Fitting a nanobody to the loops of auracyanin-A

The site on auracyanin-A from Chloroflexus aurantiacus poses a mixed chemical problem. It is made mostly of loops, in which leucines, prolines and tyrosines lie among glutamates, amide side chains and exposed backbone. A binder has to cover the greasy parts while compensating any polar group it takes away from water. Here the binder was a 116-residue nanobody, and a script chose the mutations, making each variant from the running best. All structures and binding outcomes were computed, not measured.

The target sequence: CGGGGSSGGSTGGGSGSGPVTIEIGSKGEELAFDKTELTVSAGQTVTIRFKNNSAVQQHNWILVKGGEAEAANIANAGLSAGPAANYLPADKSNIIAESPLANGNETVEVTFTAPAAGTYLYICTVPGHYPLMQGKLVVN

The starting nanobody: QLQLVESGGGLVQAGGSMRLSCAASGSVDNYYAGWHRQAPGKQRELVAAIFGGETYYDDSVKGRFTISRDNTKNTVYLQMNSLKVEDTAVYYCARPGSEKPRRLYWGQGTQVTVSS

Predicted starting complex, target first:
């Protein structure tokens, strides 16, 4: 990608559009992420490294395609799924990315391609954690 | 500071019933309440939760346990029927406070022992 693009792109050529790893965790024992807003570029390869900082709770990091209505539907549909199914419905059509379910003190990862520019919700779908446990992915 | 006190535990024969209560003193968020349990040597596991008008039950207790609440008494209940020896554990209540950030608070637990 660099060869054809000798566009002084050293400042923009790799860093803003290249792969990124973003660290985010649960906020101790609270029903909250320790970051409530993340920013990426459309089409960027993104790895979320999610650390569950609770010793006793389970958490996940789920990026929703859509807004609050879709997030609520995913969380509600996940209620019957249980922990073996990551508290998620089998229908993944409104899920852009899903981390594995993190047990106490675990770190889990998910890699995805950032969607089109916009603002997206990321949530935890463990029963009852949404809507308290959410944040925004801003895609530029 | 929100305080939660579980009560109603004790010794019960298999097949029996028991009702746990979780009384809150302080300002609670009435949206969510959860019951968890922890058997010796095991991780604490979510057993039942109530949030808004919805309920969740773990497959191991579905059909036997019922979560309910009385918001006028700031109390959440877990009705446990058809108890099995495998239900023996310390049961914990969890509720968020109403102040921001809405932290999840836990009680000290109540022991449930199911004898064969």
């Amino acid at each position: 990608c660099g060869g054809g693009g000798s566009s002084g792109g050293s400042t923009g050529g790799g860093s803003g559009s290249g792969p990124v790893t973003i660290e985010i965790g649960s906020k101790g024992e609270e029903l909250a992420f320790d970051k409530t807003e993340l920013t990426v570029s459309a089409g960027q390869t993104v790895t979320i490294r999610f650390k569950n900082n609770s010793a006793v709770q389970q958490h996940n990091w789920i990026l929703v395609k859509g807004g609050e209505a879709e997030a609520a539907n995913i969380a509600n549909a996940g209620l019957s799924a249980g922990p073996a199914a990551n508290y998620l419905p089998a229908d993944k059509s409104n899920i852009i990315a899903e981390s594995p379910l993190a047990n106490g003190n675990e770190t889990v990862e998910v890699t995805f391609t950032a969607p089109a520019a916009g603002t997206y919700l990321y949530i935890c779908t463990v029963p009852g954690h949404y809507p308290l446990m959410q944040g925004k992915l801003v895609v530029n | 500071q929100l305080q939660l006190v579980e009560s109603g535990g004790g010794l019960v024969q298999a097949g029996g019933s028991m009702r746990l209560s979780c009384a809150a003193s302080g300002s609670v968020d009435n949206y969510y309440a959860g019951w968890h349990r922890q058997a010796p040597g095991k991780q604490r596991e979510l057993v039942a939760a109530i949030f808004g008008g919805e309920t969740y039950y773990d497959d191991s207790v579905k059909g036997r346990f019922t979560i309910s609440r009385d918001n006028t008494k700031n109390t959440v209940y877990l009705q446990m029927n058809s108890l099995k020896v495998e239900d023996t554990a310390v049961y914990y209540c969890a509720r968020p406070g109403s102040e921001k950030p809405r932290r999840l608070y836990w009680g000290q637990g109540t022991q449930v022992t199911v004898s064969s």

Numbering runs sequentially along each chain and follows no antibody scheme. At the start, the binder's CDR1 residues Y31 and Y32 lay against target P131 and G128, respectively. In CDR2, F51 covered target L79, P127 and G128, while Y56 met target L79, Y87 and P127. CDR3 placed P101, R102 and L104 on target E30, L132 and L31, in that order. From the framework, L46 touched target P127, and R44 and W106 touched target V56.

T55L+P96F+R103H yielded a binder predicted to grip the target far less firmly than the starting design. T55 in CDR2 and P96 in CDR3 had made no consistent contact, and R103 had only grazed target E30. The variant could not be placed reliably, so contacts did not explain the loss, though an altered CDR3 shape was one possibility.

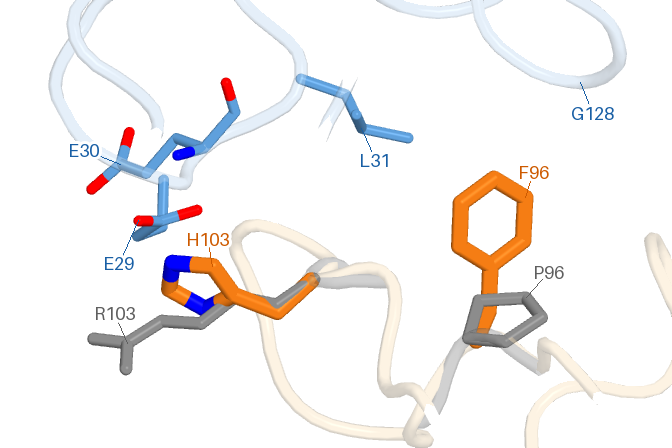
R103H and P96F near target E29, E30, L31 and G128, with the old binder overlaid on the new pose, old side chains gray, new ones orange and target residues blue. Here and below, any dashes link polar atoms that lie close in one sampled model; only those that persist from model to model count as bonds in the text.

The binder carrying Y56F roughly matched the running best in predicted binding. Phenylalanine kept the contacts with target L79, Y87 and P127, suggesting that the tyrosine hydroxyl added little. A backbone hydrogen bond also appeared between binder R102 and target L31, but the starting design was retained.

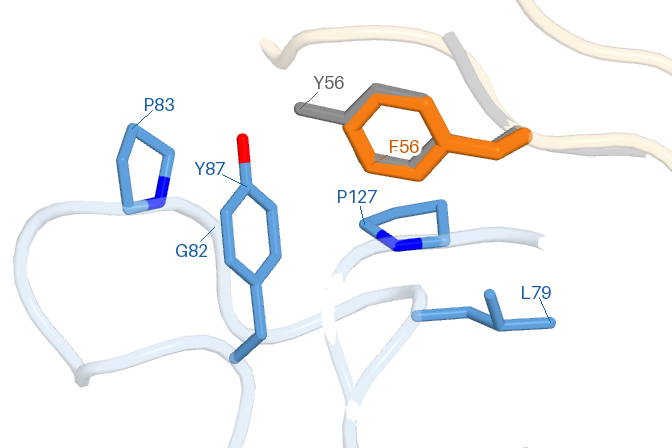
Y56F beside target L79, Y87 and P127.

With D29Y+Y31D+Y56F, the binder was expected to bind much as before, and the variant was set aside. In CDR1, Y29 reached target L132 while D31 lost target P131. F56 moved toward target G82 and P83, and binder L46 and F51 gave up some packing. New contacts, including framework Q43 with target N103 and G104, may have compensated.

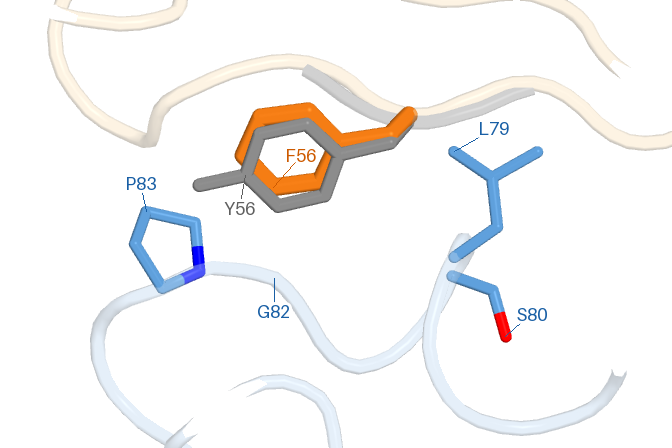
Y56F near target L79, G82 and P83, with the old binder overlaid.

Introducing E54W+R102M+L104V gave far looser predicted binding. E54 in CDR2 had brushed target N76 and L79, while R102 and L104 had rested on target L132 and L31. No dependable pose remained, and the damage could not be assigned to any one mutation.

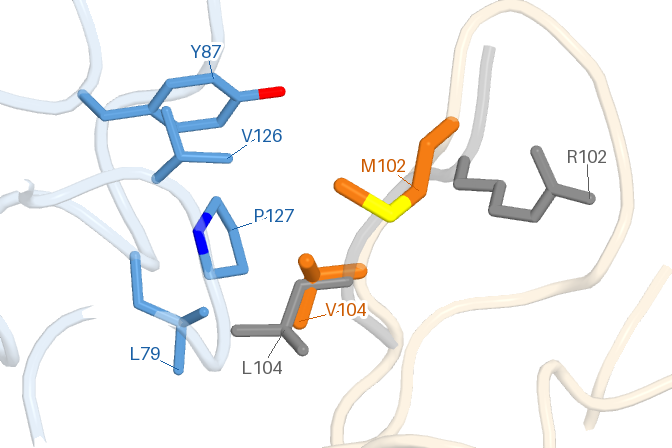
L104V and R102M, with the old binder overlaid and target L79, Y87 and P127 drawn.

For T55M, computed affinity was about level with the running best. Neither threonine nor methionine at this CDR2 position held a contact with the target, which probably explains the tolerance. Binder Q43 gained packing and a hydrogen bond with target N103, but the mutation was not kept.

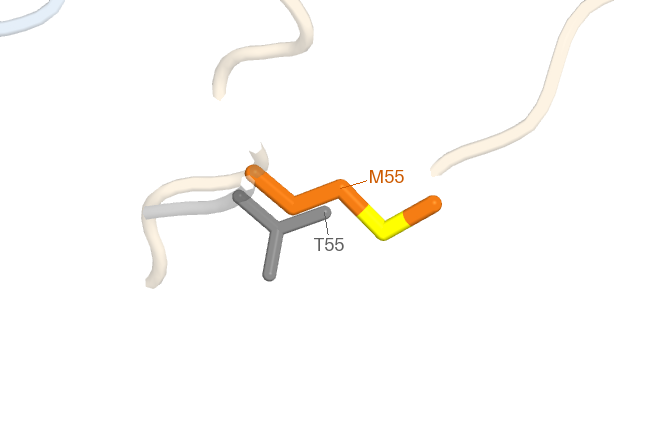
T55M, with no target residue close enough to draw.

When L104R was examined, predicted binding was greatly diminished. Leucine had made a hydrophobic contact with target L31, and the arginine variant had no trustworthy pose. A long, charged side chain may have been costly to bury there, even with target glutamates close by.

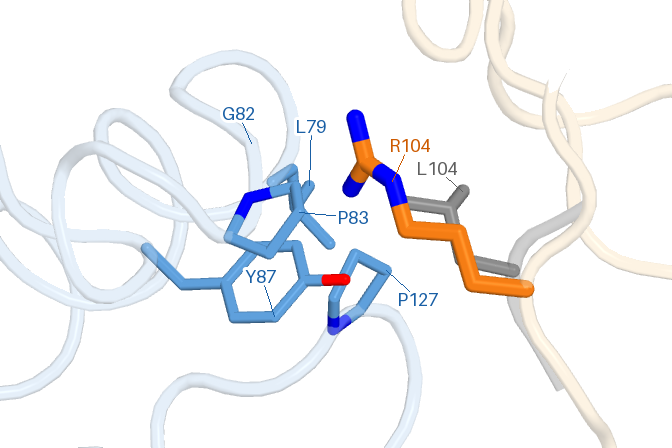
L104R, with the old binder overlaid and target L79, P83, Y87 and P127 drawn.

D29L+Y32N+F51W produced a far weaker modelled grip than the running best. D29 had been free of the target, but Y32 had covered target G128 and F51 had spanned target L79, P127 and G128. Glycine leaves backbone open for a ring to lie against, so removing one ring or enlarging the other could have spoiled the fit. There was no reliable pose to check this against.

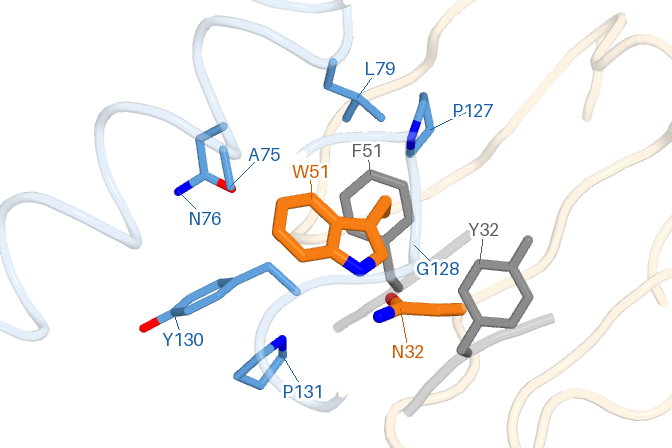
F51W and Y32N near target L79, P127, G128 and P131.

The variant carrying L104Y performed about as well as the running best in predicted binding and was not adopted. Tyrosine kept target L31, added packing on target E29 and Q57, and hydrogen-bonded to both, the E29 bond being backbone to backbone. Meanwhile binder F51, Y56 and P101 each lost a contact, perhaps cancelling the local gain.

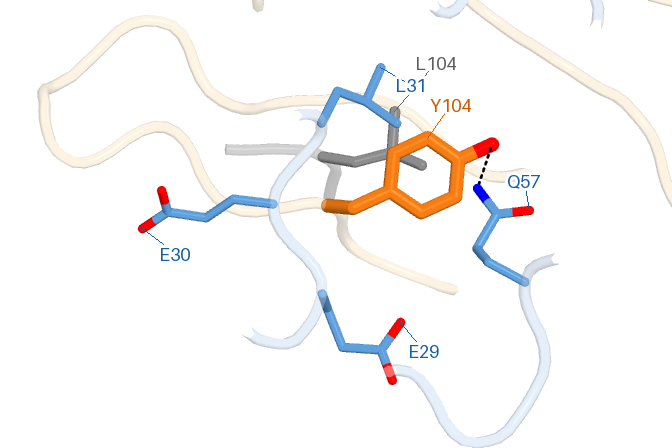
L104Y among target E29, E30, L31 and Q57.

With L104V, the binder was predicted to bind about as avidly as before, leaving the running best unchanged. Valine still touched target L31 and also met Q57. Binder Y32 gained contacts with target P127 as F51 and Y56 lost some packing. Valine alone therefore seemed insufficient to explain the collapse of E54W+R102M+L104V.

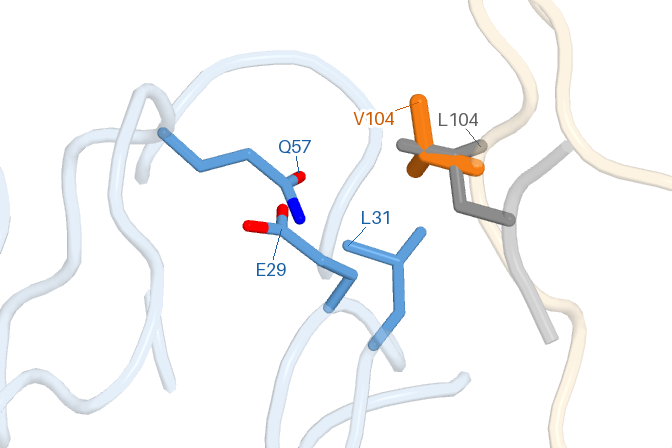
L104V beside target E29, L31 and Q57.

Putting in Y56I+P96Y+L104R led to far looser computed binding, with no credible pose. It removed the ring lying on target L79, Y87 and P127, enlarged a noncontacting CDR3 residue and replaced the leucine on target L31. Since L104R had been so damaging alone, little could be learned about its companions.

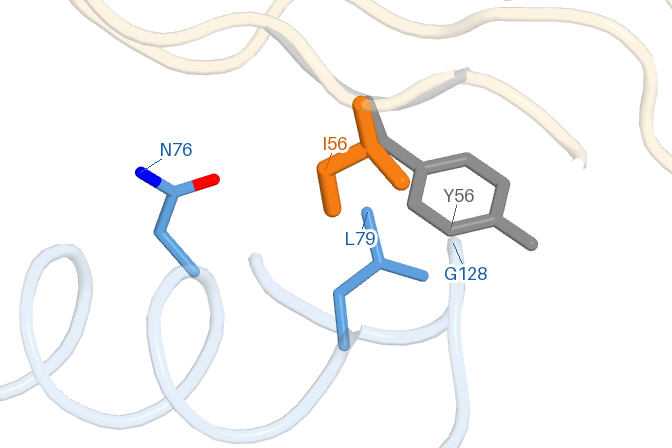
Y56I near target N76, L79 and G128, with the old binder overlaid.

For D29Y+Y31D+S98R, predicted affinity stayed close to the running best, and the variant was dropped. Again Y29 found target L132 while D31 lost target P131. Position 98 in CDR3 held no contact before or after. The pose shifted, taking binder L46 and F51 off target P127 and bringing binder Y32 onto it, apparently an even trade.

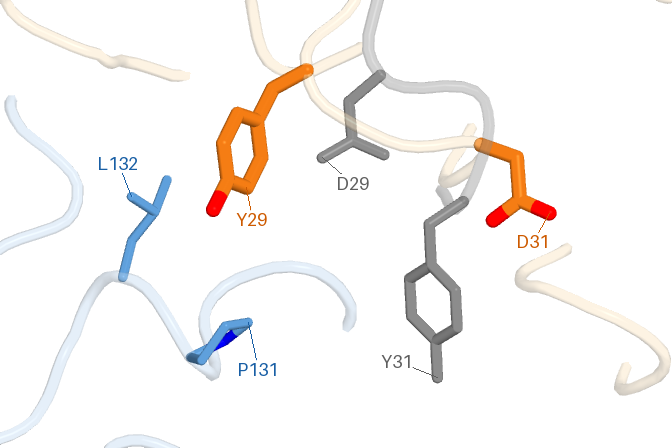
Y31D and D29Y near target P131 and L132, with the old binder overlaid.

Next Y56F+K100N+R102S was examined, and predicted binding was greatly enhanced, making it the running best. F56 kept the tyrosine's partners. N100 lightly touched target E30, where lysine had made no lasting contact, while binder P101 left that glutamate. S102 exchanged arginine's packing on target L132 for packing on target L31 and hydrogen bonds to its backbone. Y56F alone had been neutral, which pointed toward the CDR3 pair without separating them.

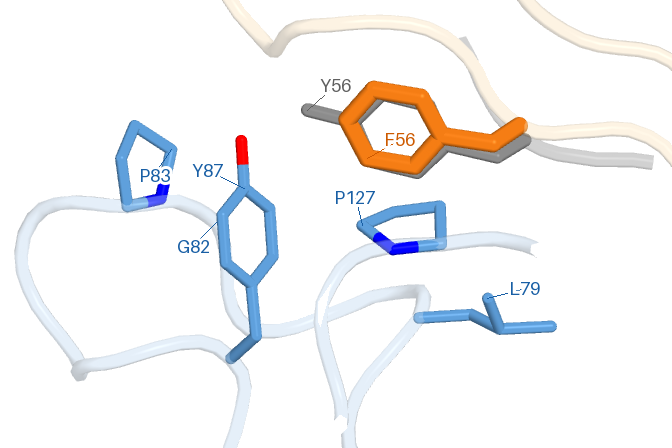
Y56F among target L79, P83, Y87 and P127.

P96L+G97P+P101R yielded a binder predicted to grip less firmly than this new running best. L96 came only into glancing contact with target L31 and L132, position 97 stayed off the target, and R101 skimmed target L132 as proline had. Binder S102 traded part of its hold on target L31 for target E30. Replacing a flexible glycine with proline may have constrained CDR3 unfavorably.

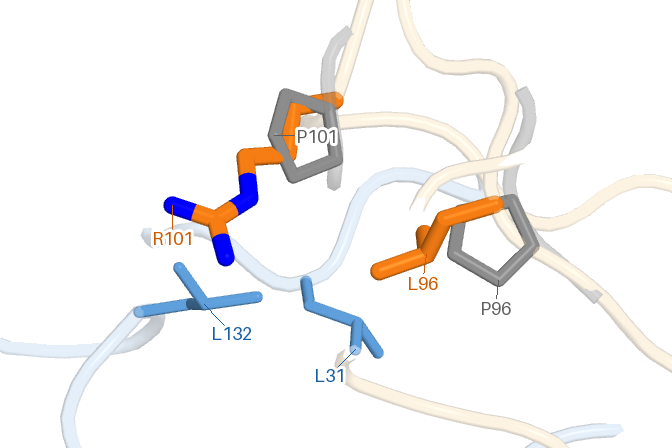
P96L and P101R near target L31 and L132.

The binder carrying D29Y+P96L+P101R outperformed the running best in predicted binding and replaced it. L96 now settled against target L31, a leucine pairing that proline had not offered. Position 29 still made no stable contact, and position 101 remained marginal. Binder S102 again turned toward target E30, and binder L104 met target Q57. The previous variant differed only in having G97P instead of D29Y, so the proline may have hurt, the tyrosine may have helped indirectly, or both.

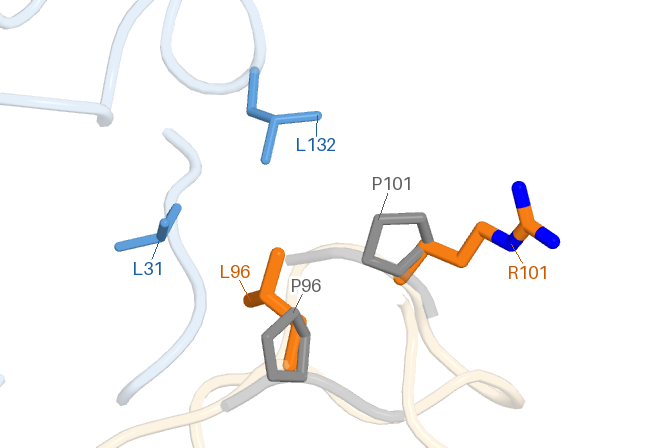
P96L and P101R beside target L31 and L132.

With F56V+N100Y+S102T, expected binding was about the same, and nothing was carried forward. V56 retained target L79 and P127 but no longer reached Y87. Y100 preserved the hydrogen bond that N100 by now made to target E30 and added packing there. T102, also bearing a hydroxyl, kept serine's bonds to target E30 and L31. Conserving these polar links plausibly made the mutations tolerable.

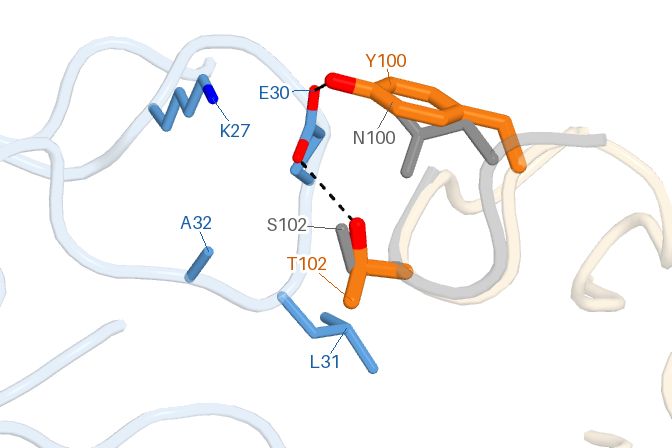
S102T and N100Y near target K27, E30, L31 and A32.

Introducing S102V+R103T+L104Q made modelled binding far looser and left the pose uncertain. S102 had bonded to target E30 and L31, R103 had grazed target E30, and L104 had engaged target Q57 and the E29 backbone. Losing the hydroxyl at 102 or making 104 polar could each have contributed.

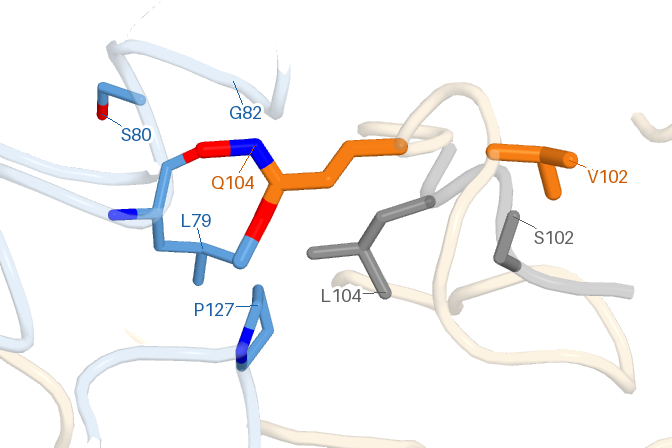
L104Q and S102V, with the old binder overlaid and target L79, S80, G82 and P127 drawn.

For S102R, predicted affinity increased, and this return to the original residue became the running best. Arginine gave up the hydrogen bond to target E30 and kept the backbone pairing with target L31. It also lay against target L132 and hydrogen-bonded to its backbone, probably suiting the spot through its long aliphatic stem and polar tip. This hinted that serine had not driven the earlier gain, although the surrounding loop had since changed.

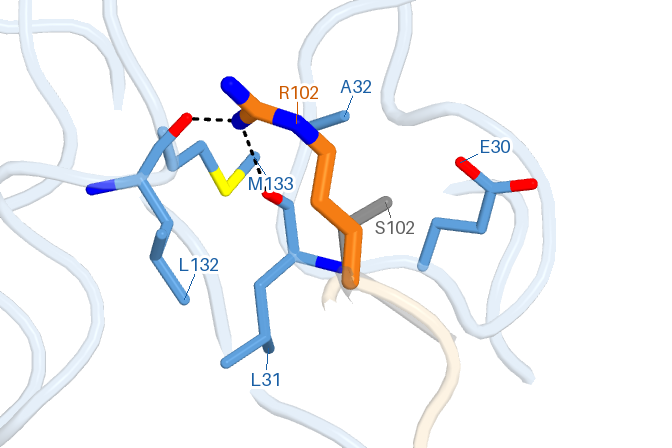
S102R among target E30, L31, L132 and M133.

When D58Y+R101Y+L104S was examined, predicted binding was sharply diminished. D58 in CDR2 and R101 had only brushed target P83 and L132, respectively, whereas L104 had rested on target Q57. With no reliable pose the cause stayed open, but small, polar serine at 104 was a reasonable suspect.

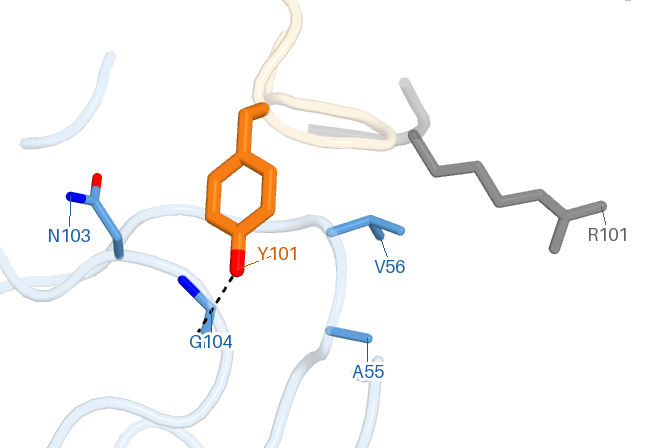
R101Y, with the old binder overlaid and target A55, V56, N103 and G104 drawn.

The overall best was the design reached with S102R. It differed from the start by D29Y+Y56F+P96L+K100N+P101R and was predicted to bind far better, with a confidently modelled interface.

Its sequence: QLQLVESGGGLVQAGGSMRLSCAASGSVYNYYAGWHRQAPGKQRELVAAIFGGETFYDDSVKGRFTISRDNTKNTVYLQMNSLKVEDTAVYYCARLGSENRRRLYWGQGTQVTVSS

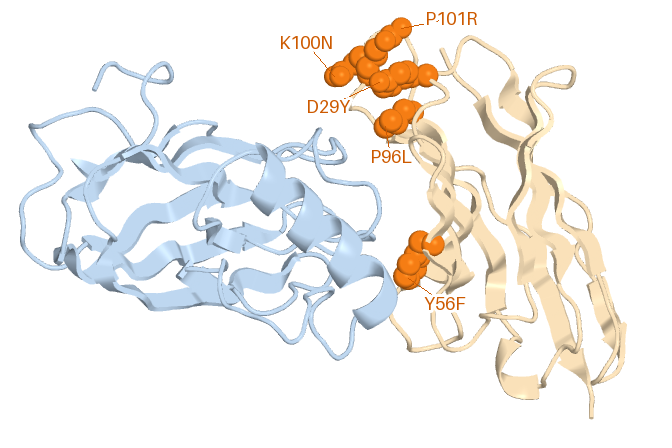
The whole final complex, with the target pale blue, the binder pale orange and side chains that differ from the start as orange spheres.

Taken together, the predictions favored hydrophobic cover over target L79, Y87, P127 and G128, supplied by binder Y32, L46, F51 and F56. Position 56 needed no hydroxyl and accepted valine in one combination. Binder Y31 met target Y130 and L132, though it was replaceable alongside D29Y, and framework Q43, R44 and W106 extended the interface across target N103, V56 and Q57.

In CDR3, the favored arrangement had leucine at 96 against target L31, a hydrogen-bond donor at 100 for target E30, and arginine at 102 linking target L31 and L132. That arginine was the only gain isolated by a single mutation. Binder position 104 accepted leucine, valine or tyrosine, suggesting a need for nonpolar surface more than an exact size.

The predictions argued most directly against arginine at 104. Glutamine or serine there, proline at 97, and Y32N with F51W also looked worth avoiding, although each was seen only alongside other mutations.